# Minibinder mutations against snake interleukin-18-binding protein

The target was interleukin-18-binding protein from snakes (Serpentes).

Target sequence: MPPSAPDARTLTGCLLLVLLSVSPSIQAPAAKEESQITSLLQPQPSIGQKVQVSCVGRTVHPESGIMYWLANGTFVDQLYPNGTVKEEATEEKGSKLTRKLIFSPLMAQHLRTRFDCFITDPSGVFQKTIQWDRSNPKSCKS

Starting binder: ELEFNKKFGAYLYIEPVAENGDIPDHVNVFFIAPSDASEEVMAELKKAIEEELEEIARVAEEAIGLKVDPNEAALQTQKNKVLLRIKIKQ

Every structure and binding outcome described here was predicted by computation rather than measured.

## Step 1: A74→I

Binder A74, on strand 3, rested against target F75. For the binder carrying A74→I, predicted association was strongly disfavored relative to the starting design, which remained the baseline (the best design so far). The variant could not be placed reliably on the target. Isoleucine was probably too bulky for the space beside the aromatic ring.

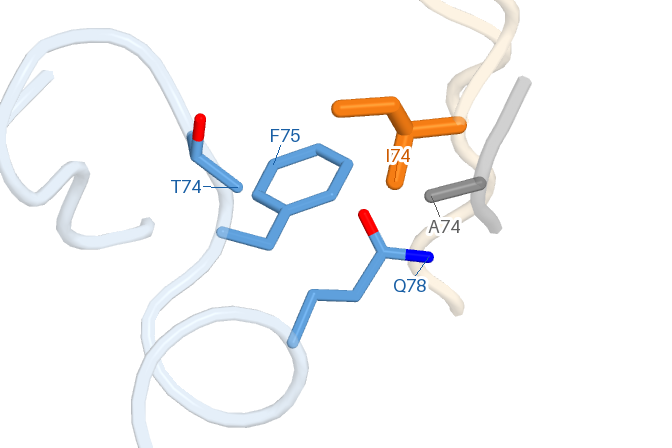
Close-up of A74→I, with the old side chain in gray, the new one in orange and target T74, F75 and Q78 in blue. Throughout, dashed lines are the polar contacts of just the one model drawn; the text counts only contacts that most of the models share.

## Step 2: E19→K and L83→A

Binder loop residue E19 lay against target F118, while L83 on strand 4 touched target I66, Y68 and F75. For this pair, predicted binding was much lower, and the baseline stood. No dependable bound arrangement emerged. Shortening the leucine may have hollowed out a hydrophobic contact, although the charge reversal could also have contributed.

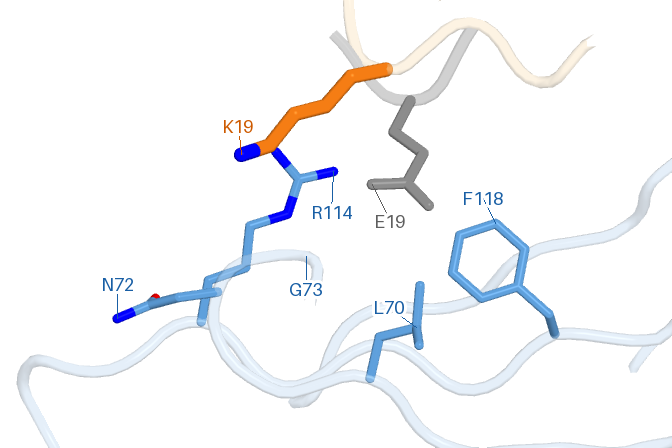
E19→K, laid onto the earlier pose, with target L70, N72, G73, R114 and F118.

## Step 3: E15→N and K46→R

Binder E15, on strand 1, touched target V125; K46, on helix 2, had no stable partner on the target. For the double variant, predicted affinity rose sharply, and it became the baseline.

The binder shifted, with N15 keeping the V125 contact and hydrogen bonding to the backbone of target D121. Binder N28 gained a bond to target T120, and binder Q78 replaced Q76 in bonding to target R99. R46 made no lasting contact. Unlike glutamate, asparagine can donate a hydrogen bond and avoids repelling the acidic D121, a plausible explanation, though neither mutation was tested alone.

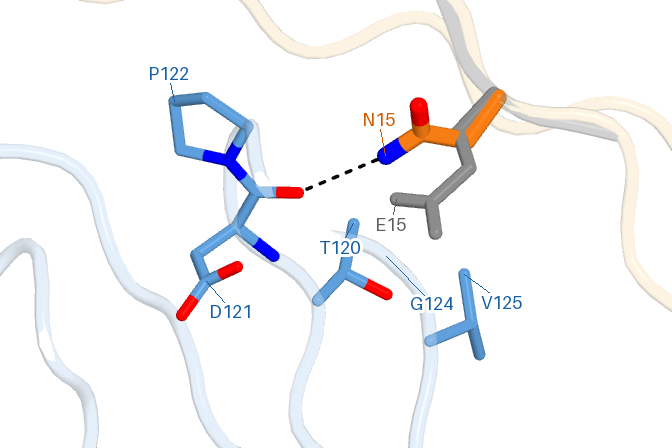
E15→N with target T120, D121, P122, G124 and V125, the old binder laid onto the new pose.

## Step 4: L75→W and Q78→L

On binder strand 3, L75 grazed target F75, while Q78 touched target I66 and hydrogen bonded to T90, R99 and the M67 backbone. Modelled binding strength seemed far lower than for the baseline, and both mutations were dropped.

In a shifted pose, W75 still only brushed F75, and L78 retained just the I66 contact. Leucine's side chain cannot form hydrogen bonds, which likely mattered, but the bulky tryptophan may have shared the cost.

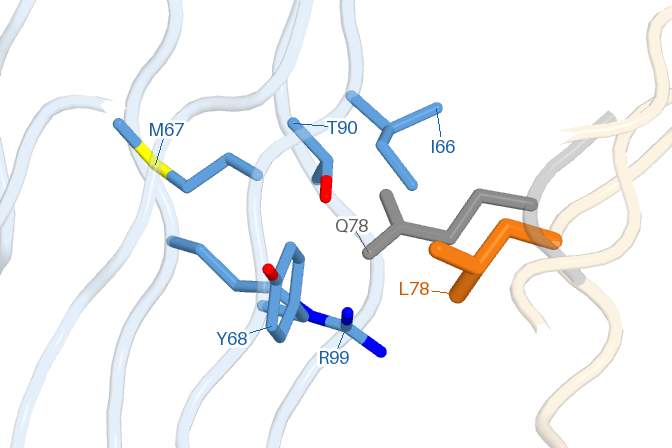
Q78→L with target I66, M67, Y68, T90 and R99.

## Step 5: K81→S

Binder K81, on strand 4, formed a salt bridge with target E92, touched S64 and I66, and bonded to the G65 backbone. The binder with K81→S was expected to bind less avidly than the baseline and was set aside.

Serine made only a hydrogen bond to the backbone of target S64, and the binder moved. It apparently lacked the reach and positive charge that had suited E92.

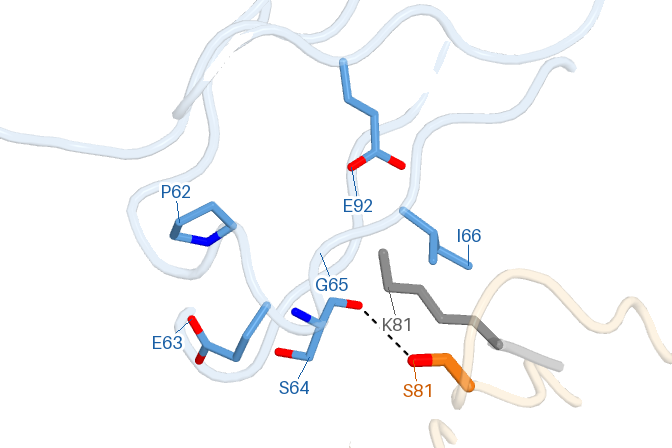
K81→S with target P62, E63, S64, G65, I66 and E92.

## Step 6: L2→E

L2, in the binder's N-terminal loop, had no persistent target contact. L2→E gave a worse predicted binder and was not kept. Glutamate found no partner either, but the pose changed and binder N15 lost its contact with target V125. Contacts at the mutated position did not explain the result.

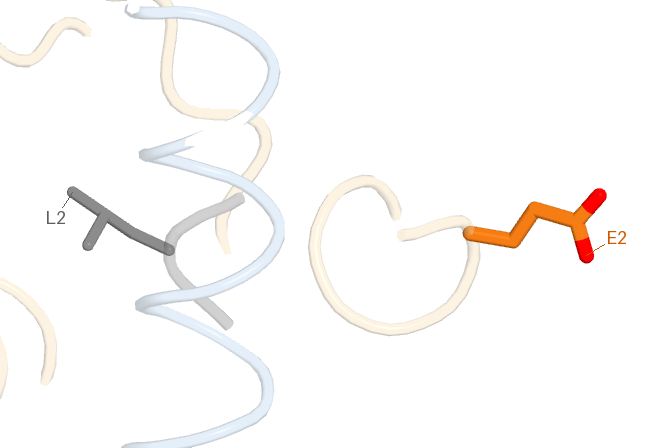
L2→E, with the old binder laid onto the new pose and no target residue near enough to draw.

## Step 7: E1→Y and N15→Y

The binder's terminal E1 touched target C14 and shared a backbone hydrogen bond with target L11. Binder N15 contacted target V125 and bonded to the D121 backbone. For the binder carrying both tyrosines, computed association was disfavored, leaving the baseline unchanged.

Y1 had no stable contact, and Y15 leaned on target P122 as the binder shifted. The ring may have been too large to reproduce asparagine's backbone bond, though its effect was not separated from that of Y1.

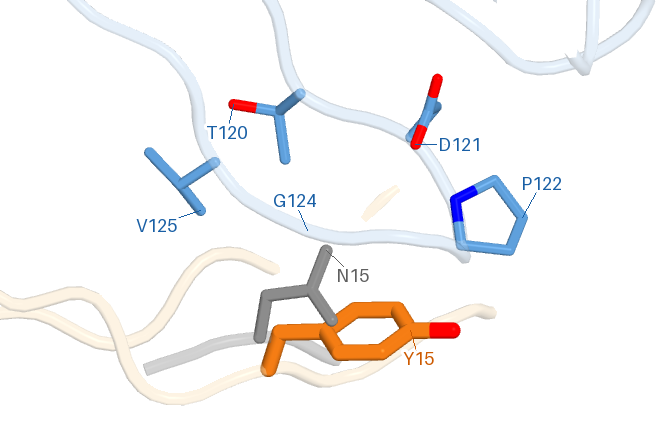
N15→Y with target T120, D121, P122, G124 and V125.

## Step 8: E1→I and R85→E

Binder E1 contacted target L11 and C14. Binder R85, on strand 4, lay across target L70 and F75 and bonded to the G73 backbone. For these mutations, predicted binding was far lower, and neither was retained.

The variant's position on the target was uncertain. Glutamate is shorter than arginine and cannot donate a hydrogen bond to a backbone carbonyl, so it plausibly accounted for part of the loss.

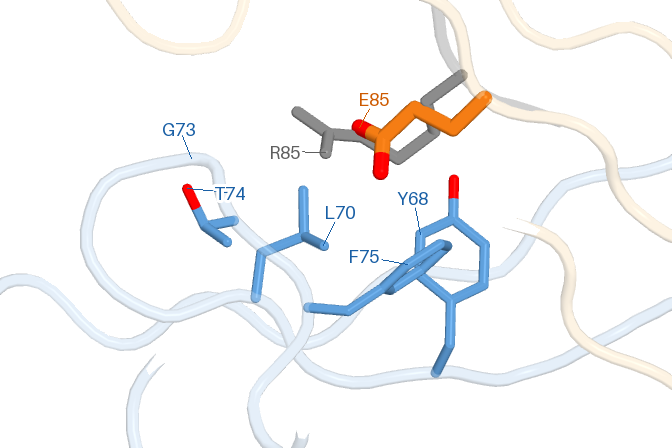
R85→E with target Y68, L70, G73, T74 and F75.

## Step 9: E1→Q and Y13→E

Binder E1 met target L11 and C14, and Y13 on strand 1 rested on target P122. For this variant, predicted affinity fell steeply, so the baseline stayed.

Q1 made no lasting contact and E13 scarcely reached P122. The binder moved, and its N15 lost hold of target D121 and V125. Aromatic rings stack well on proline, so removing this one may have loosened strand 1, although the terminal mutation could also have mattered.

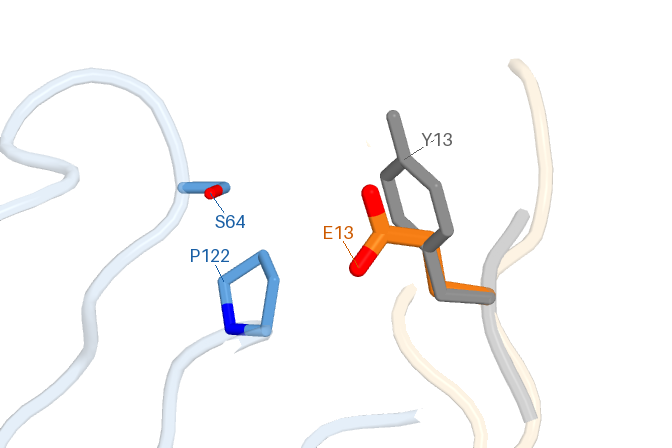
Y13→E with target S64 and P122, the old binder laid onto the new pose.

## Step 10: V59→M

Binder V59, on helix 2, touched target L15. Computed binding strength for the V59→M variant seemed far higher than for the baseline, which it replaced.

M59 itself had no stable target contact. In the new pose, binder N15 added hydrogen bonds to target T120 and the G124 backbone, and binder F30 traded target S64 for P122, while binder Q78 left target I66. The benefit was probably indirect, perhaps through altered packing within the binder that seated its strands better.

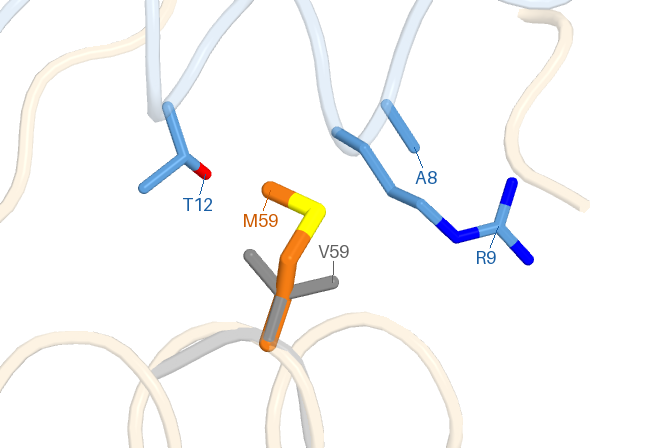
V59→M with target A8, R9 and T12, the old binder laid onto the new pose.

## Step 11: E1→K and P16→V

In the new baseline, binder E1 no longer held the target, and P16 on strand 1 only skimmed target V125. The binder with both mutations was predicted to bind much less avidly and was discarded.

Neither new residue engaged the target, but the pose shifted and binder N15 lost its bonds to target T120, D121 and G124. Proline's restricted backbone may have been positioning its neighbor, though this pair could not establish that.

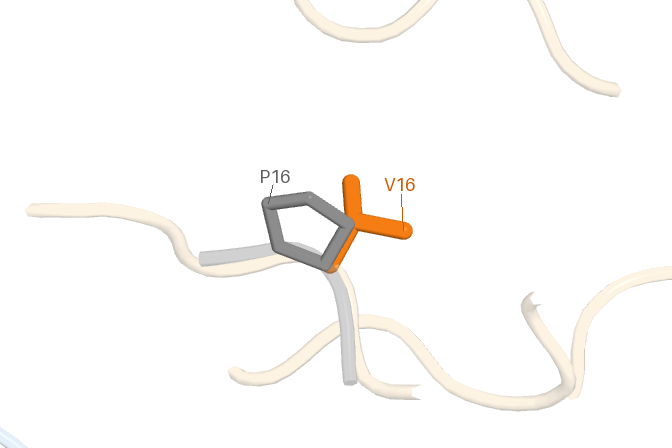
P16→V, with no target residue near enough to draw.

## Step 12: F30→Q

Binder F30, on strand 2, sat against target I66, T120, D121 and P122. F30→Q brought essentially no change in predicted binding, and the baseline kept phenylalanine.

Q30 still touched I66 and T120 and added a hydrogen bond to T120. Binder Y13 gained bonds to the target backbone at S64 and T120, while binder N15 lost its bond to G124. New polar contacts may have offset the lost packing.

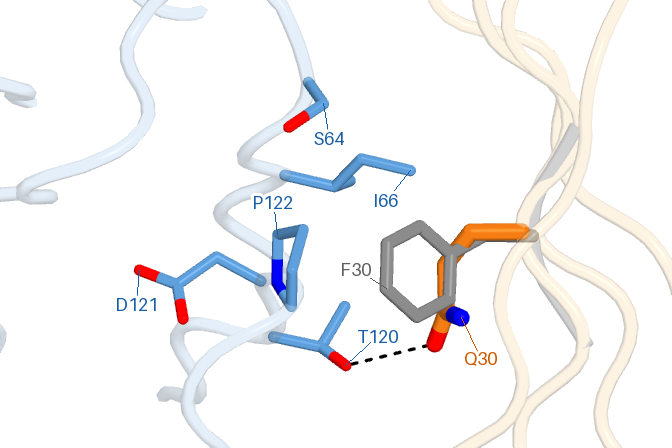
F30→Q with target S64, I66, T120, D121 and P122.

## Step 13: K6→R

Binder K6, on helix 1, made no sustained contact with the target. For the binder carrying K6→R, predicted association was disfavored relative to the baseline, so lysine stayed. Arginine preserved the charge and likewise had no stable partner, leaving the decline unexplained.

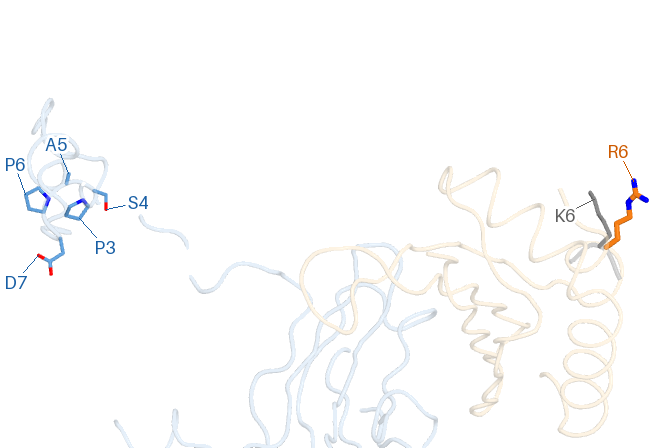
K6→R with target P3, S4, A5, P6 and D7.

## Step 14: F30→T and A74→T

Binder F30 covered target I66 and T120 through P122, and binder A74 met target F75. For the two threonines, modelled binding was roughly steady, and the baseline was retained.

T74 kept the F75 contact, whereas T30 only brushed target S64, I66 and T120. As the pose shifted, binder Y11 and Y13 picked up contacts with S64, possibly compensating for the missing ring and for bonds lost by binder N15. Threonine, smaller than isoleucine, apparently fitted position 74, at least in this pairing.

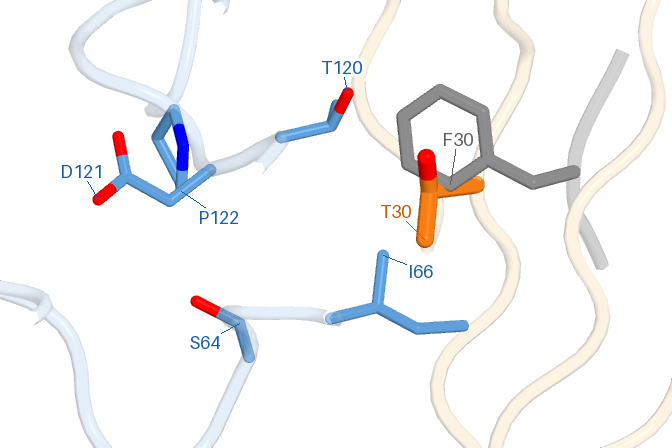
F30→T with target S64, I66, T120, D121 and P122.

## Step 15: E19→H and L83→H

Binder E19 touched target F118 and bonded through its own backbone to R114 and Q127. Binder L83 lay on target Y68 and F75. For the double histidine variant, predicted affinity fell, and it was not carried forward.

H83 kept both aromatic neighbors, while H19 contacted target N72, G73, R114 and D116. The binder shifted, and its N15 lost the bonds to target T120, D121 and G124. Those losses, or a more polar residue at 83, may have outweighed the new contacts.

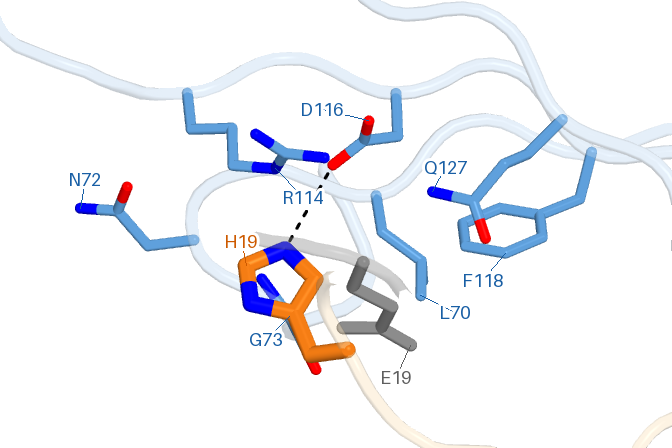
E19→H with target residues including N72, G73, R114, D116 and F118.

## Step 16: P16→G

Binder P16 made only glancing contact with target V125. Predicted binding strength for the P16→G variant seemed far lower than for the baseline, and proline was kept.

G16 still grazed V125, but the pose moved and binder N15 lost the same hydrogen bonds as in step 11. That both valine and glycine accompanied this loss suggested that proline mattered for backbone shape.

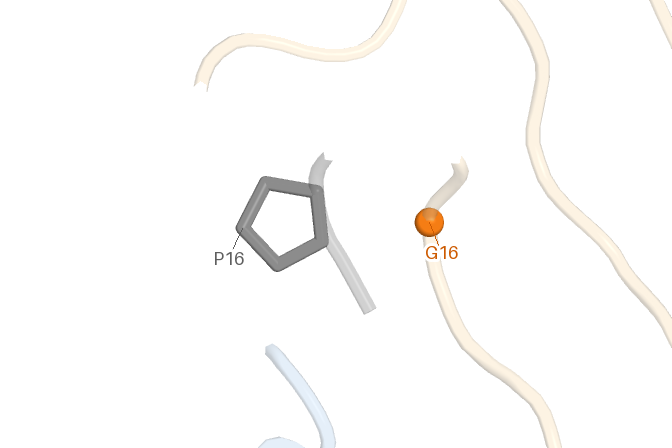
P16→G, with no target residue near enough to draw.

## The final design and what the predictions favored

The best design came from step 10. It carried E15→N, K46→R and V59→M and was predicted to bind far better than the start, with a confidently modelled interface.

Final binder: ELEFNKKFGAYLYINPVAENGDIPDHVNVFFIAPSDASEEVMAELRKAIEEELEEIARMAEEAIGLKVDPNEAALQTQKNKVLLRIKIKQ

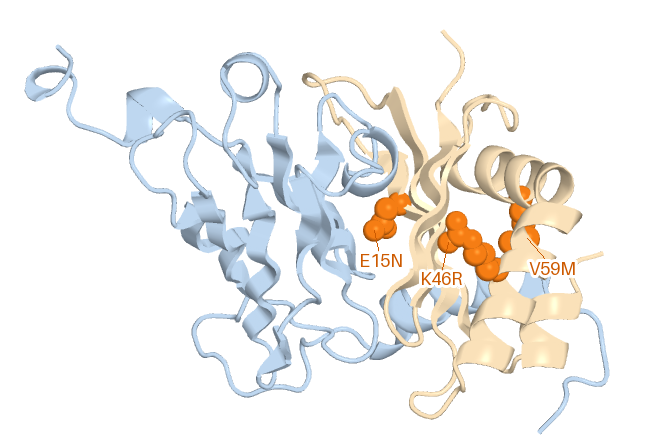
The final complex, with the target in pale blue, the binder in pale orange and side chains that differ from the start as orange spheres.

The predictions favored a binder whose strands combined hydrophobic packing with well-placed hydrogen bonds. Over target Y68, L70 and F75, that meant a small residue at binder position 74, leucine at 83 and a long hydrogen bond donor, arginine, at 85. Along target T120 to V125, it meant an aromatic ring at 13, compact amides at 15 and 28, and proline at 16. Glutamine at 78 served target M67, T90 and R99, and a long, positive side chain at 81 reached target E92. The preferences at 13, 15, 78, 83 and 85 rested on paired mutations, and that at 28 on contacts alone.

Binder position 30 tolerated polar replacements, and methionine was favored at 59 despite lying outside the final interface. The predictions argued against extra bulk at 74, shortening K81, replacing P16 and, less certainly, placing acids at 13 or 85. Even positions without target contacts, such as 2 and 6, could not be assumed free to change.